# Reading a minibinder's interface with an ABM domain protein

The target was a bacterial ABM domain-containing protein, or possibly a single domain of one. Its binding site was largely helical, running from a pair of glutamates across a patch of alanines to histidine and threonine side chains.

Target sequence: MPTTPATPPEPPYHAVIFTSLRTDVEDGYAEAAERMLALAAEQPGFLGVDSARTPGGLGITVSYWRDEESIAAWRAHAAHAETRGLGRREWYREFQVHVARVERAYRFAREHGAARFGGRDPDVS

Starting sequence of the 77-residue minibinder: SNLSEKFFASLAKLMLEGFRRVKEAKRRGLSKEEIQRIIDEYERKLEELRRENGADLEIVYEIPADYRRVAEKLKNS

Here is the predicted structure of the unmutated complex.
């Protein structure tokens, strides 16, 4: 599972935002989630992923993609993985997916106790 | 099963080939009408592949329409 924020290249690119609420069913979920992320990382056009889930069951996974055609092709691979048990319905009470085009991005990272800034401030236009 | 690993790999491969053909056609300066014929050809292939494999999963029904939508955006960009 990723433990640091993804660092996609400069925009534009796309984000696929998967937001879900979990049920109490935990069997196999962590392994399946990790395998699904690994499959996505092998796809043409994959730029990175961020994922987090609260103990209460709300989870958000954002994957980053070069273009919409990469996302469309990934959908076929994801459908395959789901039929092989990596997307079991009993894990989720509900979920939604948003596909967004990223127009602007900026980042901050602290390095050796010093602050570092990069990208563009969306308020400076 | 009807929804084998080969079926899904074929769907992904066919979609990617269709997108590649549209981008190449744009690079060569083909008309939007000519590019649309390429789009229609690959949508038909995707629908045929789905039908021949007895695919009845809701998401598999959406794949040809997703292909068309994205390919048409490429044509018009």
């Amino acid at each position: 599972m990723p433990t640091t924020p993804a660092t996609p290249p400069e925009p534009p690119y796309h984000a696929v935002i998967f937001t879900s609420l979990r049920t109490d069913v935990e069997d196999g979920y962590a392994e399946a989630a990790e395998r699904m992320l690994a499959l996505a990382a092998e796809q043409p056009g994959f730029l990175g992923v961020d994922s987090a889930r609260t103990p209460g069951g709300l989870g958000i996974t954002v994957s980053y993609w070069r273009d919409e055609e990469s996302i469309a092709a990934w959908r076929a691979h994801a459908a395959h993985a789901e039929t092989r048990g990596l997307g079991r319905r009993e894990w989720y009470r509900e979920f939604q997916v948003h596909v967004a085009r990223v127009e602007r991005a900026y980042r901050f990272a602290r390095e050796h106790g010093a602050a570092r800034f990069g990208g563009r401030d969306p308020d400076v236009s | 099963s009807n929804l084998s690993e080969k079926f899904f790999a074929s769907l992904a491969k066919l979609m990617l080939e269709g997108f590649r053909r549209v981008k190449e056609a744009k690079r060569r300066g083909l008309s939007k009408e000519e590019i649309q014929r390429i789009i229609d050809e690959y949508e038909r292939k995707l629908e045929e592949l789905r039908r021949e494999n007895g695919a009845d999963l809701e998401i598999v029904y959406e794949i040809p329409a997703d292909y068309r939508r994205v390919a048409e955006k490429l044509k018009n960009s």

The binder faced this site with its first and third helices. Each mutant was made from the best binder so far, called the parent sequence, and compared with it. All structures and binding outcomes here were predictions, with no experimental measurements behind them.

## The two ends of the site

The first substitution was valine 70 to arginine, in the binder's third helix, where Val70 had rested against the target's Glu68 and Glu69. As a result, predicted affinity fell sharply. The mutant could not be placed on the target with confidence. Although arginine complements glutamate in charge, it probably needed more room than this position offered.

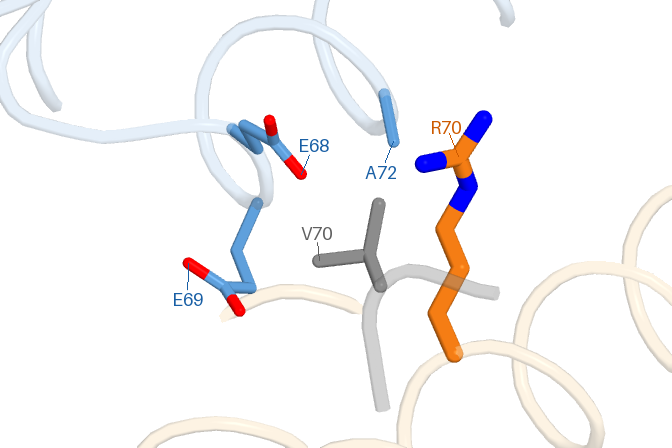
Valine 70 to arginine, with the old side chain in gray, the new one in orange, and target Glu68, Glu69 and Ala72 in blue. In every panel, a dashed line is a polar contact in that particular model; the text counts only contacts that most of the models share.

Leucine 57 to phenylalanine altered a binder loop residue that had touched the target's Thr83. With this substitution, the binder likely ranked far below the parent sequence. No reliable binding arrangement emerged, perhaps because the rigid ring fitted the loop's surroundings poorly.

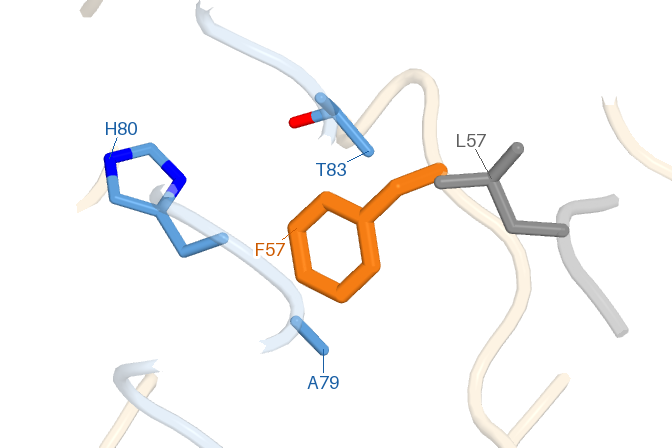
Leucine 57 to phenylalanine, near target Ala79, His80 and Thr83.

Arginine 27 to glutamate reversed a charge in the first helix, at a position without steady target contact. Introducing it was predicted to leave binding intact, and the parent sequence was retained. Glu27 likewise found no partner. Elsewhere, binder Lys23 gained a salt bridge to target Asp67, while binder Ile59 lost contact with target Arg75.

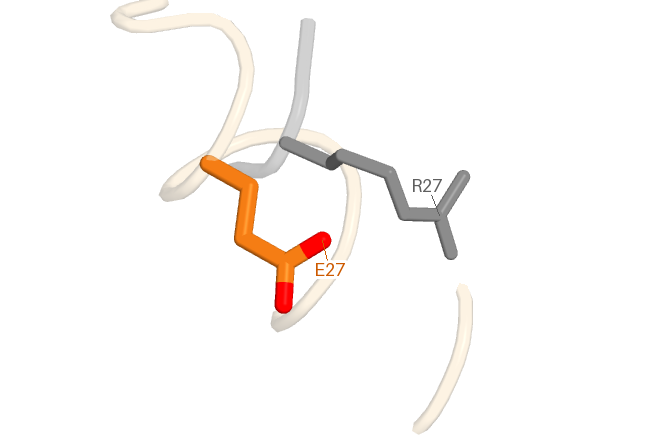
Arginine 27 to glutamate, with no target residue close enough to be drawn.

## Along the alanine patch

Glutamate 5 to aspartate came together with isoleucine 59 to phenylalanine. In the first helix, Glu5 had touched target His80; in the third, Ile59 had met target Arg75 and Ala79. The pair decreased predicted affinity. The modelled complex was uncertain, and either aspartate's shorter reach or phenylalanine's bulk could have been responsible.

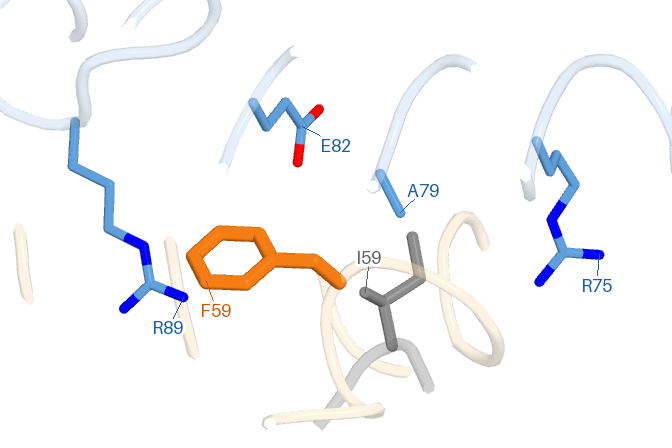
Isoleucine 59 to phenylalanine, near target Arg75, Ala79, Glu82 and Arg89.

Phenylalanine 19 to isoleucine replaced a first-helix ring that had lain against target Glu69 and Ala72. This mutant was expected to bind less well than the parent sequence. Its placement was unreliable, but a smaller, branched side chain plausibly could not cover the same surface.

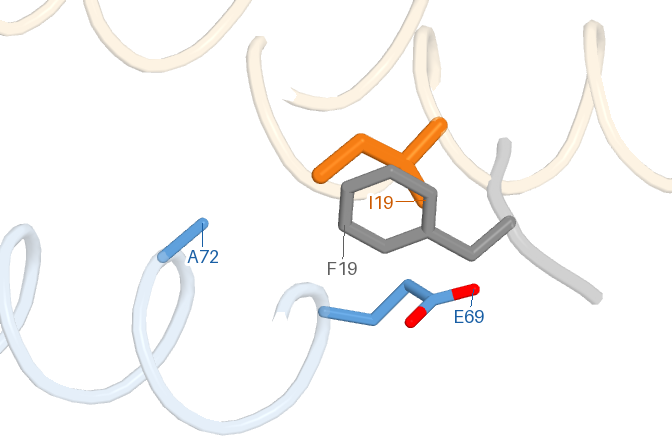
Phenylalanine 19 to isoleucine, beside target Glu69 and Ala72.

Isoleucine 63 to glutamate and arginine 69 to glutamine both changed the third helix. Binder Ile63 had covered target Ala76, and binder Arg69 had formed a salt bridge with target Glu68. Introducing both greatly lowered predicted binding. No trustworthy complex resulted. Putting a charge against alanine and removing a salt bridge could each have been costly, but their effects were not separated.

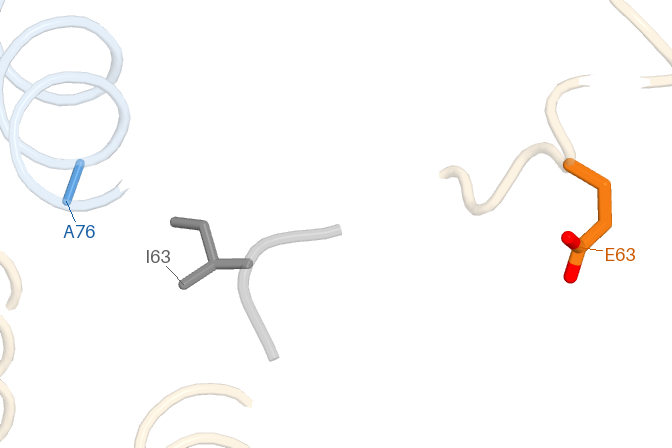
Isoleucine 63 to glutamate near target Ala76, with the mutant laid onto the earlier design's pose.

Tyrosine 61 to arginine changed a third-helix residue with no lasting target contact. Computed affinity increased, and this mutant became the parent sequence. Arg61 did not engage the target either. Binder Lys23 gained packing against target Glu69, and binder Ile59 lost its contact with target Arg75, but these shifts did not clearly explain the gain.

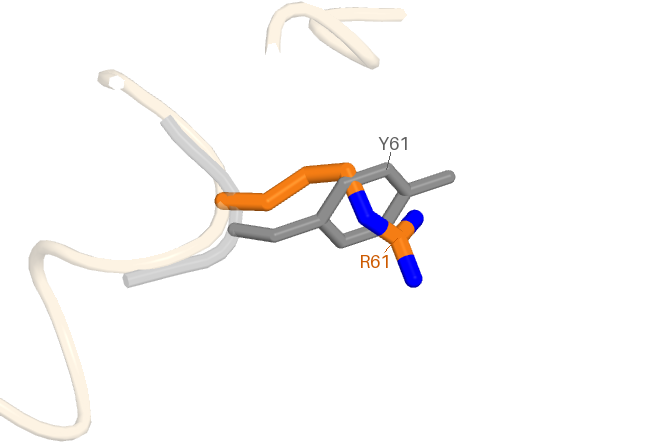
Tyrosine 61 to arginine, with no target residue near enough to show.

Methionine 15 to isoleucine altered a first-helix contact with target Ala72. The mutant likely ranked alongside the parent sequence as a binder and was not kept. Ile15 touched target Ala73 instead, apparently trading one small hydrophobic contact for another.

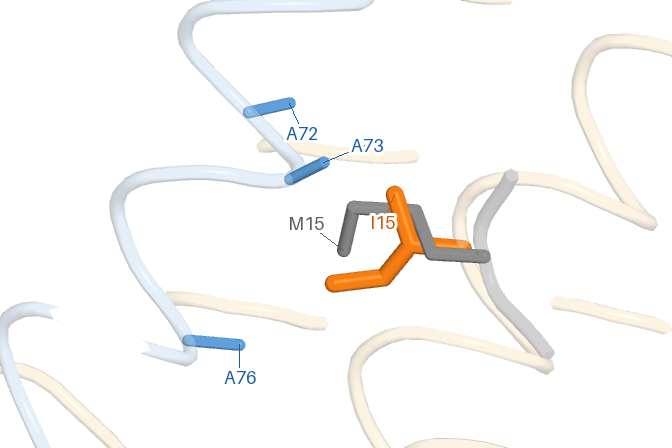
Methionine 15 to isoleucine, facing target Ala72, Ala73 and Ala76.

Serine 1 to tyrosine was paired with phenylalanine 8 to methionine. The terminal Ser1 had made no steady contact, whereas Phe8, in the first helix, had spanned target Ala79, His80 and Thr83. Introducing the pair lowered modelled binding. Tyr1 stayed unengaged, and Met8 kept only the contact with target His80. Losing the broad ring seemed the likelier cause, though neither substitution was tested alone.

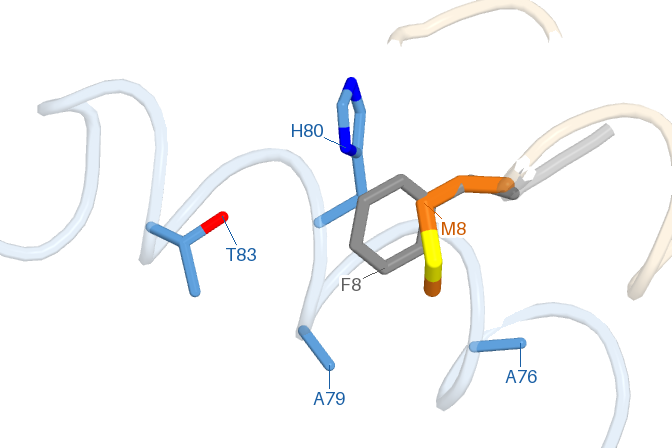
Phenylalanine 8 to methionine, near target Ala76, Ala79, His80 and Thr83.

## Beside the glutamate pair

Valine 70 to lysine returned to the binder residue nestled against target Glu68 and Glu69. As a result, predicted affinity dropped steeply. As with arginine, no dependable complex emerged, suggesting that a long, charged side chain did not fit here despite the nearby acids.

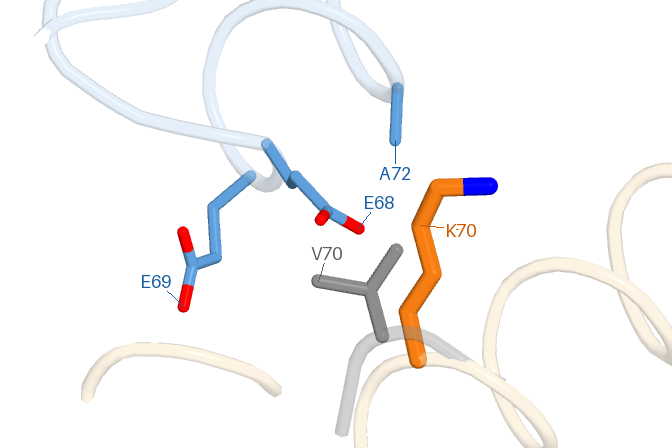
Valine 70 to lysine, beside target Glu68, Glu69 and Ala72.

Leucine 74 to tyrosine changed a residue late in the third helix that had leaned on target Glu69. With tyrosine, the binder was predicted to rank below the parent sequence. Tyr74 only grazed that glutamate, although binder Lys23 gained a salt bridge to target Asp67. The ring probably could not reproduce leucine's close fit.

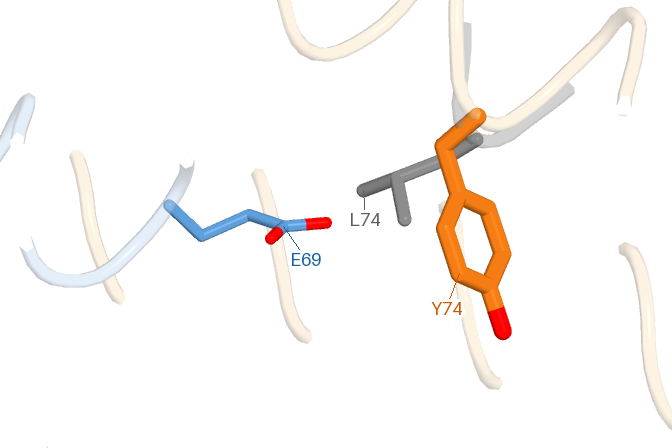
Leucine 74 to tyrosine, beside target Glu69.

Valine 70 to alanine shortened the side chain that met target Glu68 and Glu69. Introducing it weakened predicted binding. Ala70 reached only target Glu68. Together with the arginine and lysine mutants, this suggested a need for a compact nonpolar group large enough to touch both glutamates, whose side chains offer carbon surface as well as charge.

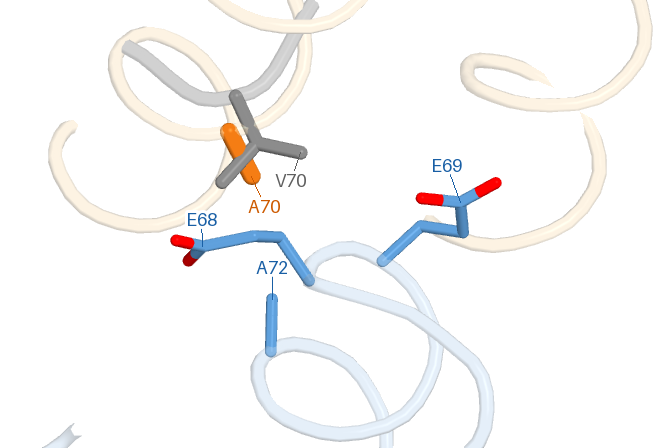
Valine 70 to alanine, with target Glu68, Glu69 and Ala72.

## The amino terminus and first helix

Serine 1 to leucine changed the binder's first residue, which had no steady partner on the target. Predicted affinity held, and the parent sequence stayed. Leu1 reached target Thr83, but a contact from a presumably mobile chain end may have been worth little.

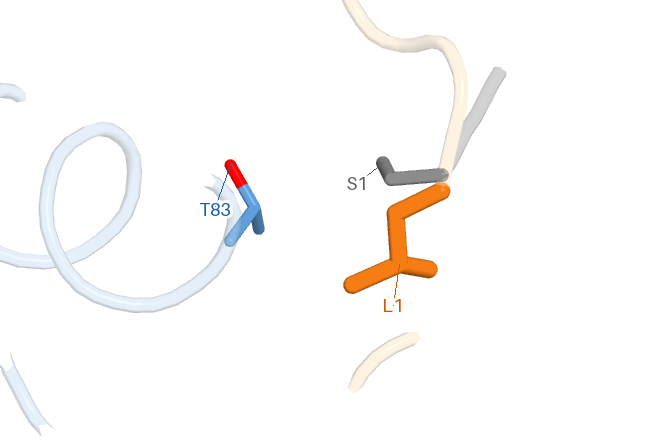
Serine 1 to leucine, near target Thr83.

Leucine 16 to tryptophan enlarged a first-helix residue that had touched target Ala73. With it, the binder likely ranked above the parent sequence, and the substitution was carried forward with Arg61. Trp16 kept the original contact and also reached the target's Pro44, Glu69 and Ser70. Its broad indole ring probably covered surface that leucine had left open.

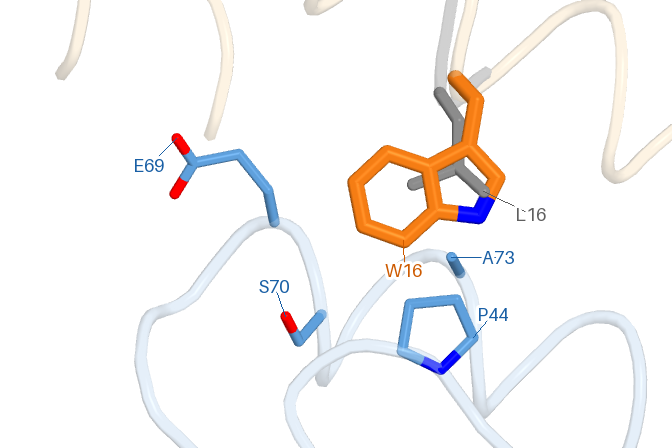
Leucine 16 to tryptophan, among target Pro44, Glu69, Ser70 and Ala73.

## The third helix and the target's charged residues

Proline 64 to isoleucine and glutamate 72 to methionine changed third-helix residues that lacked steady target contacts. Introducing them raised predicted binding, and both entered the parent sequence. Neither new residue engaged the target, but binder Ile63 gained contact with target Arg75 while binder Phe8 lost target Thr83. Replacing proline, which lacks a backbone hydrogen-bond donor, may have steadied the helix, although neither substitution could be credited alone.

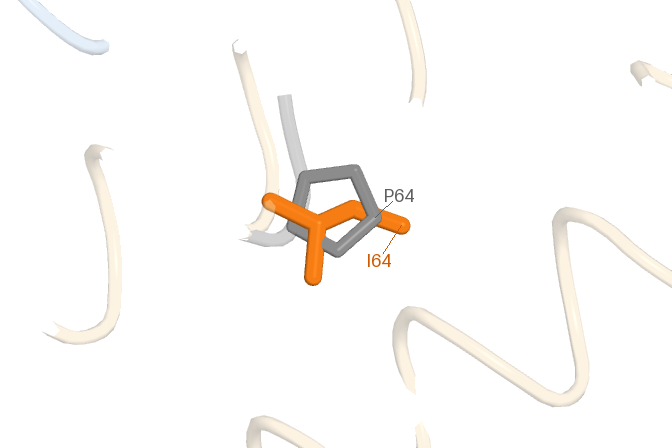
Proline 64 to isoleucine, with no target residue within drawing distance.

Aspartate 66 to glutamate lengthened a third-helix residue that had formed a salt bridge with target Arg75. Computed affinity stayed about level, and the substitution was not kept. Glu66 preserved the bridge and touched target Ala72, but also approached the negative charge of target Glu68. Added packing and repulsion may have cancelled out.

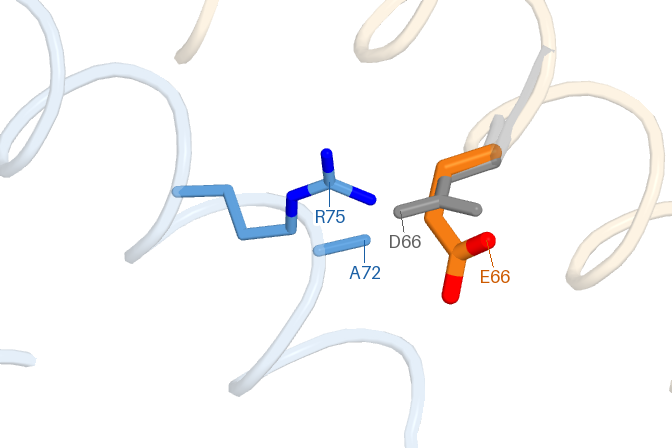
Aspartate 66 to glutamate, near target Ala72 and Arg75.

Phenylalanine 19 to tyrosine was combined with lysine 73 to leucine. Binder Phe19 had covered target Glu69 and Ala72, while binder Lys73 had lain along target Glu68 and formed a salt bridge with it. With both substitutions, the binder was expected to rank far below the parent sequence. Tyr19 lost the alanine contact, Leu73 kept its packing without the bridge, and binder Lys23 stopped packing against target Glu69. The added hydroxyl, the missing charge or both could have been responsible.

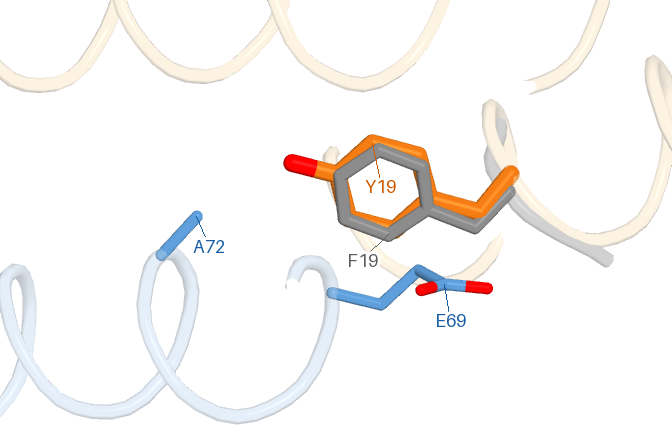
Phenylalanine 19 to tyrosine, beside target Glu69 and Ala72.

## The whole interface

The best design carried leucine 16 to tryptophan, tyrosine 61 to arginine, proline 64 to isoleucine and glutamate 72 to methionine. It was predicted to bind far better than the starting design, with a confidently modelled interface.

Final sequence: SNLSEKFFASLAKLMWEGFRRVKEAKRRGLSKEEIQRIIDEYERKLEELRRENGADLEIVREIIADYRRVAMKLKNS

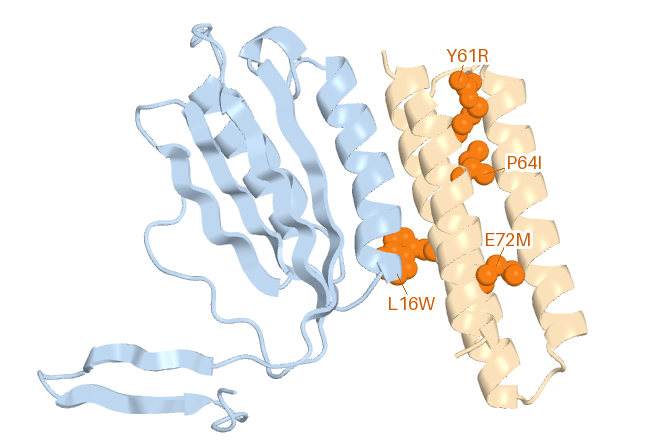
The final complex, with the target in pale blue, the binder in pale orange, and side chains that differ from the start as orange spheres.

The predictions favored a nonpolar binder face over the target's alanines and histidines, with aromatic rings at Phe8, Trp16 and Phe19, supported by Ala12, Ile59, Ile63 and either methionine or isoleucine at position 15. Against the target's glutamates, they preferred the binder's aliphatic Val70 and Leu74. Complementary charges bordered this face: binder Lys23 paired with target Glu69, binder Arg69 and Lys73 with target Glu68, and binder Glu62 and Asp66 with target Arg75. Away from the contacts, they favored Arg61 and the combination of Ile64 and Met72.

The predictions argued against long, charged side chains or alanine at binder position 70, rings in place of Leu57 or Leu74, and isoleucine in place of Phe19. Less certainly, because the evidence came from paired substitutions, they favored keeping charge away from target Ala76 and preserving the salt bridges to target Glu68.